Mutating an antibody against a bacterial TusA family protein

The target was a bacterial sulfurtransferase of the TusA family, with this sequence: MSSPGETTLDTRGLLCPQPIIDLASALGQLAVGEEILILSDDMAFELDLRAWCAGTGHELLDLTSEGPVYRARVRKQARG

The starting binder was an antibody Fv, its heavy (H:) and light (L:) chains each numbered sequentially: VH: EVQLVESGGGVVQPGGSLRLSCVASGFTVSKSEMNWVRQAPGKGLEWVAFVWFEVDEEYYAESVRGRFTISRDDSKNTVFLQMDSLRPEDTAIYYCAKDEILRGRRSAAIGLAHWGQGTLVTVSS VL: QSALTQPASVSGSPGQSITISCTGTSSDVGRLRFVSWYRQHPGEAPKAIIFDASKRPSGISNRFSGSKFGNTASLTISGLQAEDEADYYCAADILLIAWLFGGGTKVTVL

Structure prediction before any mutation:
Amino acid sequence: MSSPGETTLDTRGLLCPQPIIDLASALGQLAVGEEILILSDDMAFELDLRAWCAGTGHELLDLTSEGPVYRARVRKQARG
Amino acid sequence: EVQLVESGGGVVQPGGSLRLSCVASGFTVSKSEMNWVRQAPGKGLEWVAFVWFEVDEEYYAESVRGRFTISRDDSKNTVFLQMDSLRPEDTAIYYCAKDEILRGRRSAAIGLAHWGQGTLVTVSS
Amino acid sequence: QSALTQPASVSGSPGQSITISCTGTSSDVGRLRFVSWYRQHPGEAPKAIIFDASKRPSGISNRFSGSKFGNTASLTISGLQAEDEADYYCAADILLIAWLFGGGTKVTVL
Repeated sequence: MSSPGETTLDTRGLLCPQPIIDLASALGQLAVGEEILILSDDMAFELDLRAWCAGTGHELLDLTSEGPVYRARVRKQARG
Repeated sequence: EVQLVESGGGVVQPGGSLRLSCVASGFTVSKSEMNWVRQAPGKGLEWVAFVWFEVDEEYYAESVRGRFTISRDDSKNTVFLQMDSLRPEDTAIYYCAKDEILRGRRSAAIGLAHWGQGTLVTVSS
Repeated sequence: QSALTQPASVSGSPGQSITISCTGTSSDVGRLRFVSWYRQHPGEAPKAIIFDASKRPSGISNRFSGSKFGNTASLTISGLQAEDEADYYCAADILLIAWLFGGGTKVTVL
């Protein structure tokens, strides 16, 4: 479930690396501290997202799955 | 036609500074993913830095972090690499390169599709 | 440090096929679908020849093909010609954060 005012990005049906490319582009439209909810059903998504957040410094707030669908919340951080 | 032209290389002493330029044509640097890649004499390719200005993302190789900084001048469609505290191991030909994203129906492919001819940086006493 | 392993050199006779390997480490999570290949003639800038392990950019001869299996990507040059004598590098895109290059392979045409 997304929070009121939260940006939601649905990348279900897309394969790596496309969900991460779309996330990066969407985060570019947000101010530092804003959050995005991203959905994906790509099998590699959890690994890709954790690696991407660790490398970029954006904060992975929450990552859950229900069936084949991942739901993740990412907070935009300032460049390190 | 995409073209990249690097300039600004030269000879400096250790601890010195240089600013490299990469003038682009055929695309807009402010909307592109760009890289700096270097090659020491007789050695292989080494990634140095990545920038995607549109989404405010930039990253540096550990060997240059804190010493090198990317910037741009949109009026001249130019990317810069400011290199400070230079060391002898920074001696190399420096290339700028543009990523190309080949989008398919469900996925994308990424590669360094366009390269400049490079500019030589020599750091020696 | 470079984590992609390539043989230092490969040689072949004109008309033969050769294959260059590129093996990733577990630290790059084996995501070789992002592997690309670059050819560099002496004194020249690198030129992209394969994207995404197997796709050729426009203008690249179909003598160049790429493949992957497990944690290894391969570049095959069929119908080897003198002009194929060059250095060849594989590179992996690390999820839009960085590029990781192999050490390069010198191809000699005998």

All the complexes here were modeled, so both the structures and the binding outcomes are predictions rather than measurements.

After H:E57→F in CDR-H2 and H:A108→L in CDR-H3, the binder was predicted to bind far more loosely. H:E57 had made a hydrogen bond to the target's H58, which a phenylalanine side chain cannot do. H:A108 had sat just within reach of the target's P17, Q18 and I21, where leucine may have been too bulky. The model could not place the mutant reliably, so both explanations are guesses from the old contacts. The starting binder remained the template, the best design so far and the base for further mutations.

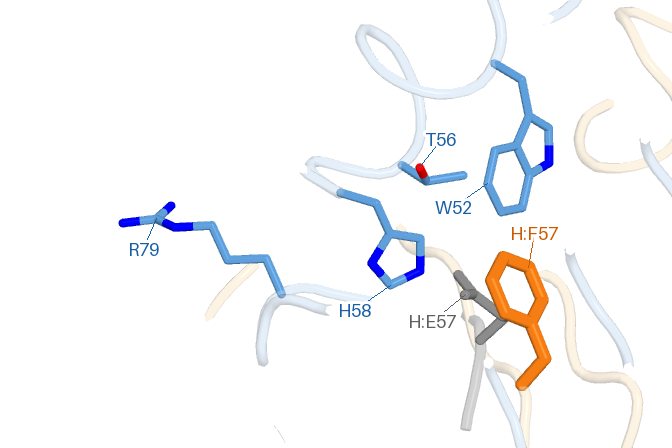
H:E57→F beside the target's W52, T56, H58 and R79, with the old side chain in gray, the new one in orange and target residues in blue. Each close-up shows one of several predicted models, with close polar atoms joined by dashes; some don't hold up in repeat predictions, and the text doesn't count them.

In the next design, H:V55→M, H:S107→M and L:R33→Y lowered predicted binding. H:V55 had rested against the target's G28, H:S107 had grazed L15 and Q18, and L:R33, in CDR-L1, had lain against C16. Two small side chains became longer and a flexible, charged one became a ring, so crowding was plausible. With no trustworthy pose to check that against, the cause stayed open, and the template was unchanged.

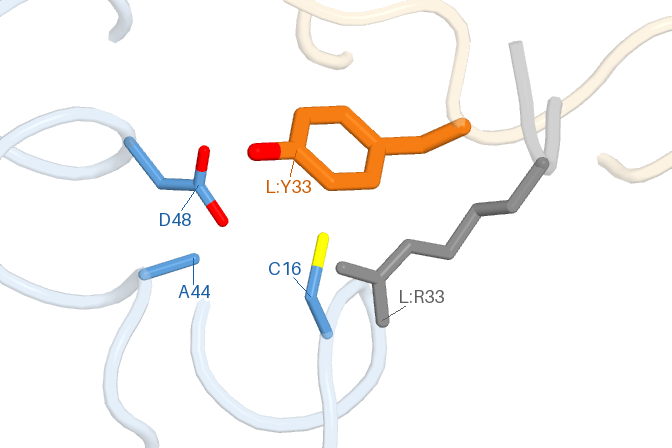
L:R33→Y with the target's C16, A44 and D48, the variant overlaid on the earlier design's pose.

A set spanning three loops, H:V55→K, H:I110→V and L:I97→L, weakened modeled binding to the target. Lysine put a long, charged side chain where valine had met the target's G28. H:I110, only lightly touching P17 and I21, lost a carbon. L:I97 in CDR-L3 had fitted against the target's W52, G55 and T56, and leucine branches at a different point, which can matter on a close-fitting surface. The new pose was again uncertain, and none of these mutations was kept.

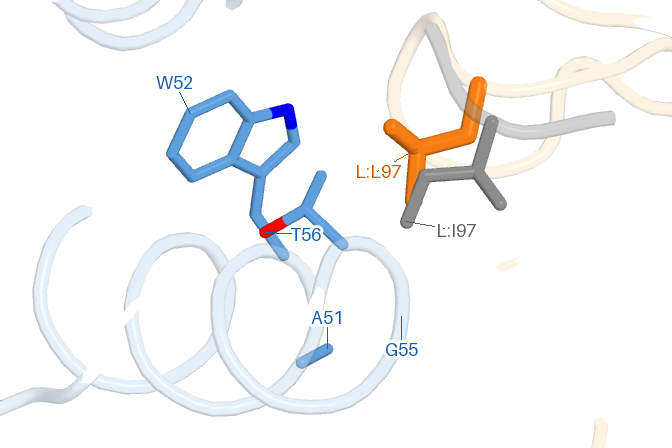
L:I97→L next to the target's A51, W52, G55 and T56.

With H:Y59→I and L:L95→I, the binder was predicted to bind tighter. L:L95 had leaned on the target's D48 and made a backbone hydrogen bond to its W52. Isoleucine gave up that bond but nestled against I20, D48 and W52, bridging two target helices. H:Y59 had lain on T56, whereas its smaller replacement only brushed G55 and T56, and L:I97 lost its contact with T56 too. Better nonpolar packing at L:95 was a reasonable explanation, though the two mutations were not separated. This design became the template.

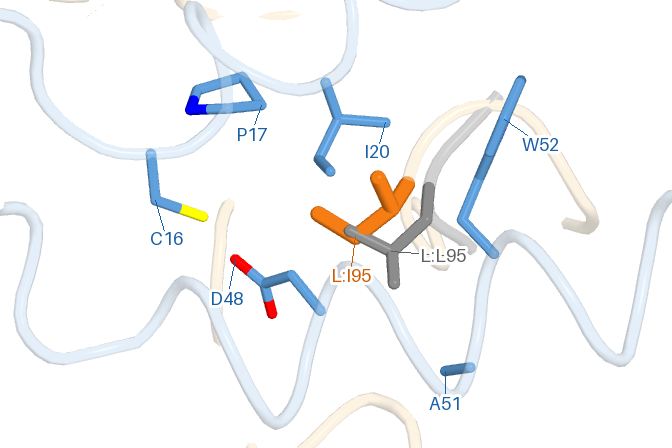
L:L95→I among the target's C16, P17, I20, D48, A51 and W52.

Here H:R106→I and H:I110→L, both in CDR-H3, reduced predicted binding. The backbone of H:R106 had been hydrogen-bonded to the backbone of the target's L15, while isoleucine held no lasting contact. A side chain that branches close to the backbone may have shifted the loop out of register. Leucine at H:110 kept the contact with P17, and L:I97 picked up A51, so suspicion fell more on H:106. The template stayed as it was.

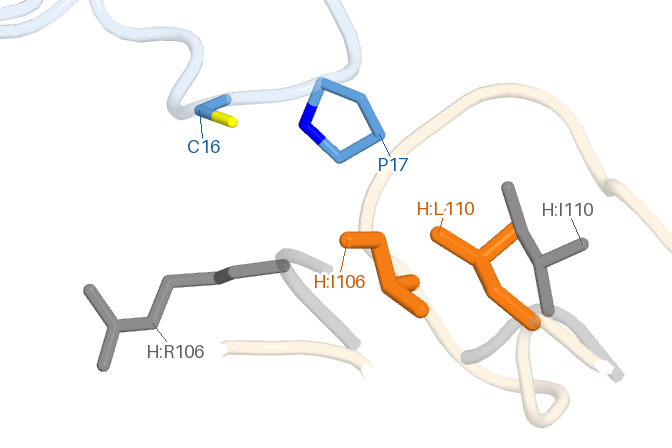
H:R106→I and H:I110→L near the target's C16 and P17, with the old binder overlaid on the new pose.

The CDR-H3 mutations H:R103→Q, H:R105→G and H:L112→I weakened the binder's computed hold on the target. H:R103 had only skimmed the target's Q18 and I21, and glutamine made no stable contact. The other two positions had none before or after. Elsewhere, H:I59 settled onto T56 and L:R31 formed a salt bridge with D48, so the contacts offered little explanation for the decline. The design was set aside.

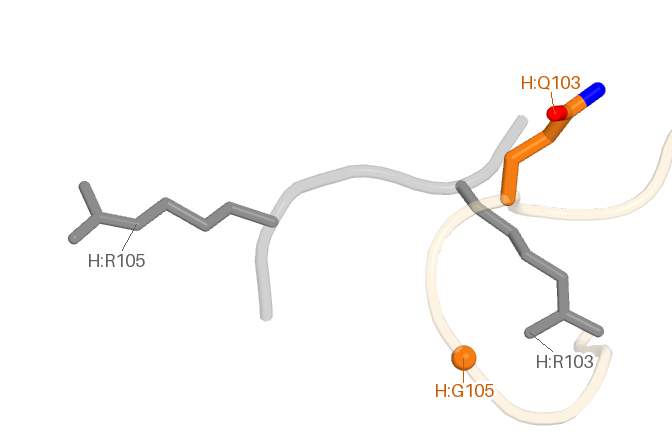
H:R103→Q and H:R105→G, with the old binder overlaid on the new pose and no target residue near enough to draw.

After H:E33→I in CDR-H1 and H:D99→Q in CDR-H3, the binder was predicted to bind more tightly. Neither position consistently touched the target in either form, so direct contacts did not account for the gain. Removing two negative charges near the base of the loops might have changed their shape or eased their approach to the target. Both mutations joined the template.

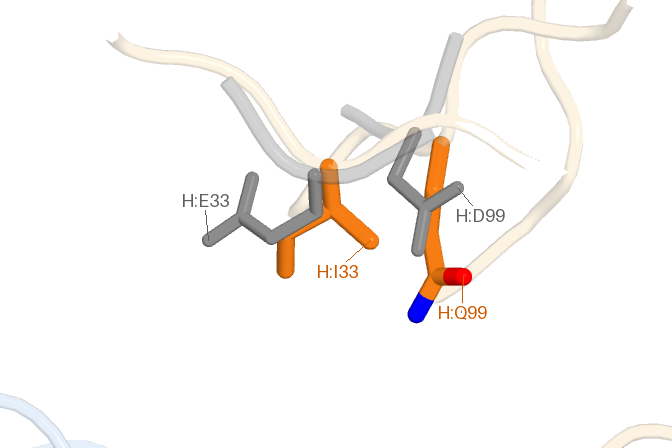
H:E33→I and H:D99→Q, with no target residue close enough to be shown.

On its own, H:R103→Q raised predicted binding. In this template the arginine had donated a hydrogen bond to the target's Q18, whereas glutamine made only glancing contact with L15, P17 and Q18. H:E57 also lost its packing against H58, and H:R106 lost its hydrogen bonds to the backbone at G13 and L15. The contact changes thus gave no clear reason for the improvement, though a shorter, neutral side chain may cost less to hold beside this largely nonpolar patch. The mutation was carried forward. It had earlier been part of a losing set, which shows how little a group result can say about one member.

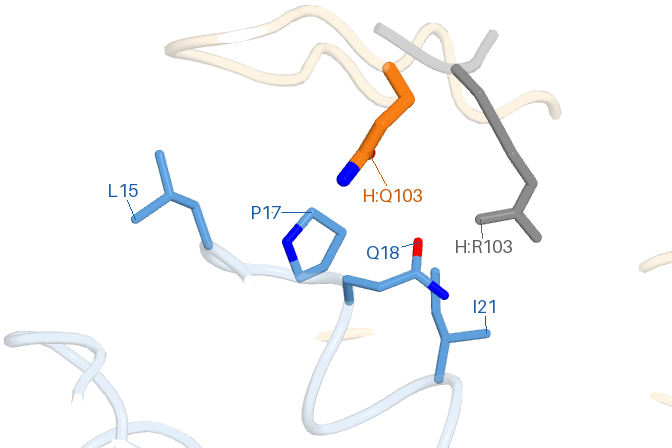
H:R103→Q beside the target's L15, P17, Q18 and I21.

A combination of H:V55→S, the reversion L:I95→L and L:I97→F sharply weakened modeled binding. L:I95 had been touching the target's P17, I20, D48 and W52, but leucine reached only A51. Serine at H:55 kept A24 and let go of S25. Phenylalanine at L:97 kept W52 and added I21, and H:R106 regained its bonds to the G13 and L15 backbone, yet these gains evidently did not compensate. The result fitted the idea that isoleucine's shape suits L:95, without proving it. The template was retained.

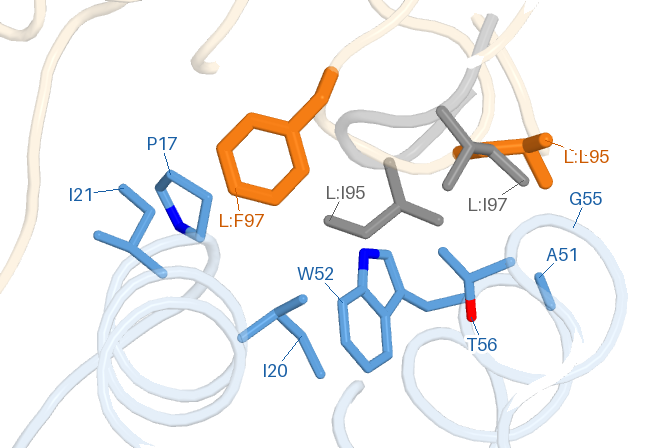
L:I95→L and L:I97→F with the target's P17, I20, I21, A51, W52, G55 and T56.

Once H:R105→G, H:A109→S and H:G111→Y were introduced into CDR-H3, the binder was expected to bind tighter. None of these positions had a persistent target contact, old or new. However, H:R106 recovered its hydrogen bonds to the backbone at the target's G13 and L15, and H:E57 again lay against H58. Glycine allows backbone angles that other residues resist, and tyrosine restricts a formerly flexible position, so the loop may have presented H:R106 better. All three entered the template together.

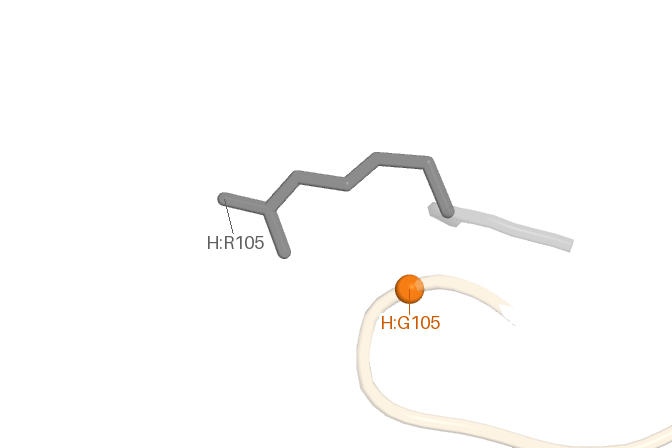
H:R105→G, with the old binder overlaid on the new pose and no target residue within drawing range.

Here two reversions, H:I59→Y and H:Q103→R, together with H:S107→D, lowered predicted binding greatly. H:S107 had rested on the target's L15 and hydrogen-bonded to the backbone of C16, whereas aspartate just grazed L15 and Q18. An aspartate side chain normally cannot donate a hydrogen bond, and its charge is costly to bury. Next door, H:R106 lost its G13 bond and its packing on L15, and H:E57 came away from T56. Tyrosine returned to T56, arginine bonded to Q18 and formed a salt bridge with D22, and H:V55 and L:L96 picked up G28 and I20. Those additions apparently mattered less than the contacts lost along the target's loop, and the design was dropped.

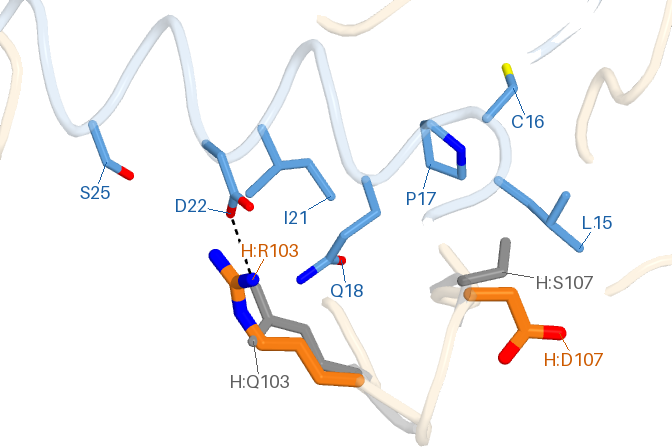
H:S107→D and H:Q103→R with the target's L15, C16, P17, Q18, I21, D22 and S25.

A pair of charge changes, H:E58→V and L:L96→R, greatly weakened computed binding to the target. Valine still touched the target's R79 but could not keep glutamate's salt bridge. Arginine at L:96 left I21 for P17 and I20 and paired with D48, while L:I95 lost those same P17 and I20 contacts and L:I97 lost G55. H:E57 and H:I59 gained the target's W52 and G55, respectively. The arginine seemed to displace a well-fitted neighbor and bring charge into a nonpolar patch, though the broken salt bridge could have mattered as much. Neither mutation was adopted.

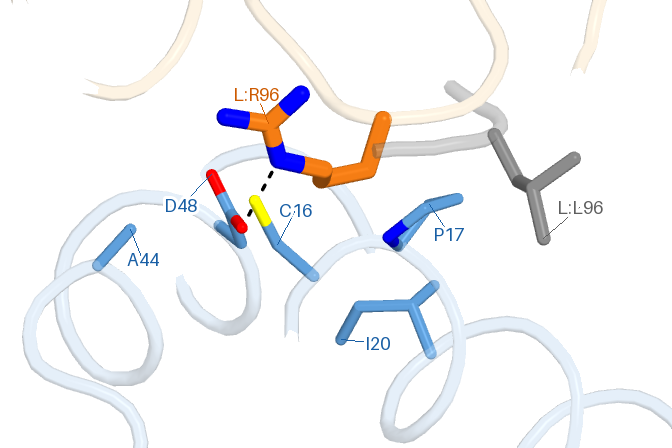
L:L96→R near the target's C16, P17, I20, A44 and D48, with the old binder overlaid on the new pose.

After H:I59→P and H:I110→V, the binder was expected to bind much more loosely. Proline lost isoleucine's faint contact with the target's G55 and T56, and nearby H:E57 no longer lay against H58. Proline lacks a backbone NH and may have distorted this strand of CDR-H2. Valine at H:110, one carbon shorter, no longer held P17. The template was left alone.

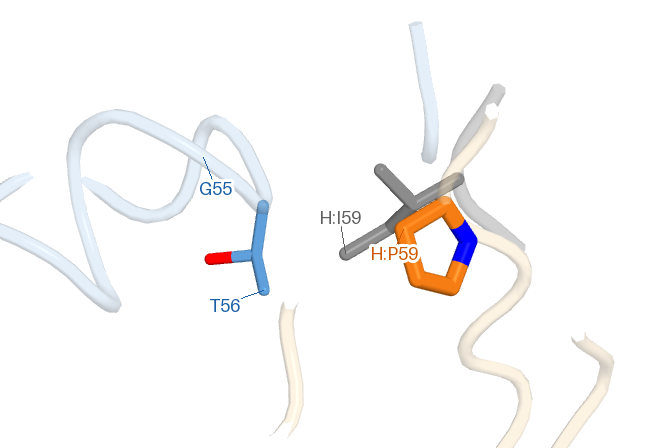
H:I59→P beside the target's G55 and T56.

In another design, H:M34→L, L:F34→D and L:I94→V raised predicted binding. L:F34 had covered the target's C16 and P17, but aspartate made no steady contact, and the other two positions had none in either form. H:W52 also lost I21, and H:E57 lost its packing against H58. The contacts did not explain this gain, although it showed that the ring at L:34 was dispensable in this combination. The design became the new template.

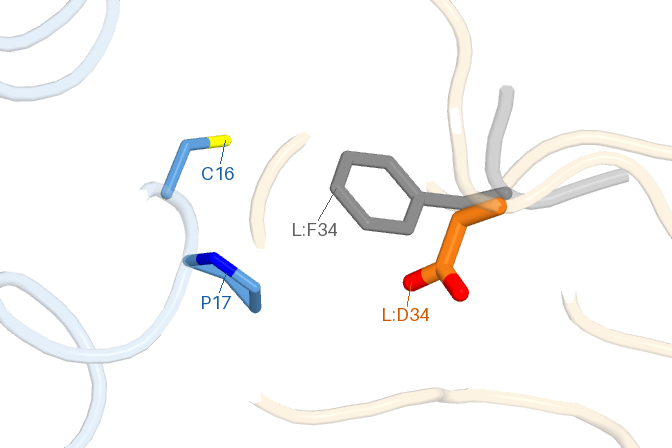
L:F34→D near the target's C16 and P17.

The light-chain mutations L:R33→K, L:L96→F and L:I97→F strongly weakened modeled binding. Lysine only brushed the target's C16, where arginine had made firm contact. Phenylalanine at L:96 kept I21 and added P17, but the one at L:97 retained only W52, losing A51 and G55. L:I95 shifted from P17 and I20 to A51, and H:R106 lost its packing on L15, although H:E57 returned to H58. Two adjacent rings may have been too bulky for the space between the target's helices, and these mutations were discarded.

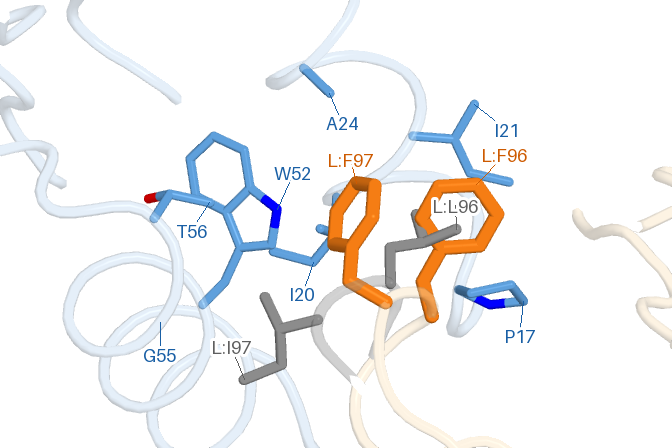
L:I97→F and L:L96→F among the target's P17, I20, I21, A24, W52, G55 and T56.

The best design overall was therefore the template that gained H:M34→L, L:F34→D and L:I94→V. It also carried H:E33→I, H:Y59→I, H:D99→Q, H:R103→Q, H:R105→G, H:A109→S, H:G111→Y and L:L95→I. It was predicted to bind far better than the starting binder, with a confidently modeled interface.

Its sequence was: VH: EVQLVESGGGVVQPGGSLRLSCVASGFTVSKSILNWVRQAPGKGLEWVAFVWFEVDEEIYAESVRGRFTISRDDSKNTVFLQMDSLRPEDTAIYYCAKQEILQGGRSASIYLAHWGQGTLVTVSS VL: QSALTQPASVSGSPGQSITISCTGTSSDVGRLRDVSWYRQHPGEAPKAIIFDASKRPSGISNRFSGSKFGNTASLTISGLQAEDEADYYCAADVILIAWLFGGGTKVTVL

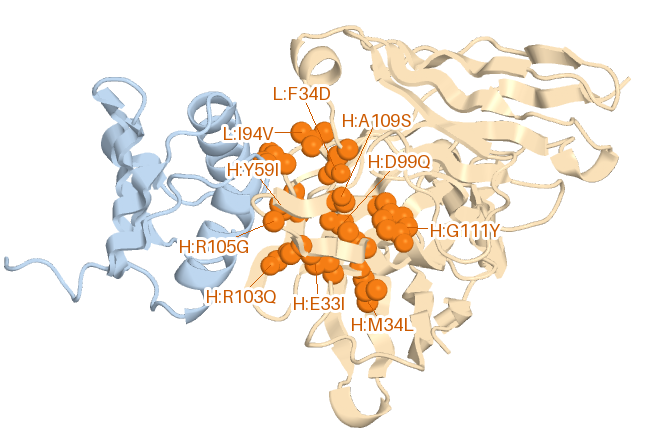
The whole final complex, with the target in pale blue, the binder in pale orange and side chains that differ from the start as orange spheres.

Against this target, the predictions favored branched aliphatic side chains across the two helices. L:I95 met the target's P17, I20 and D48, L:L96 and H:I101 met I21, and L:I97 met A51, W52 and G55, while H:W52 and H:V55 covered A24. Along the target's L14 to P17 loop, they favored arginine at H:106 for its packing and backbone pairing, a small hydrogen-bonding serine at H:107, alanine at H:108 and isoleucine at H:110 against P17, and arginine at L:33 against C16. On the polar edge they favored acids, with H:D56 and H:E58 pairing with the target's R79 and H:E57 bonding to H58. At H:103, neutral glutamine was preferred to arginine, the only preference isolated by a single mutation.

The predictions disfavored designs with rings or charge at L:96, a ring at L:97, larger residues at H:107 or H:108, valine at H:110, proline at H:59, or nonpolar replacements for the CDR-H2 glutamates, though each of these was tested only alongside other changes. New salt bridges did not rescue designs that disturbed the nonpolar packing or the loop contacts, and several predicted gains came from positions that never steadily touched the target.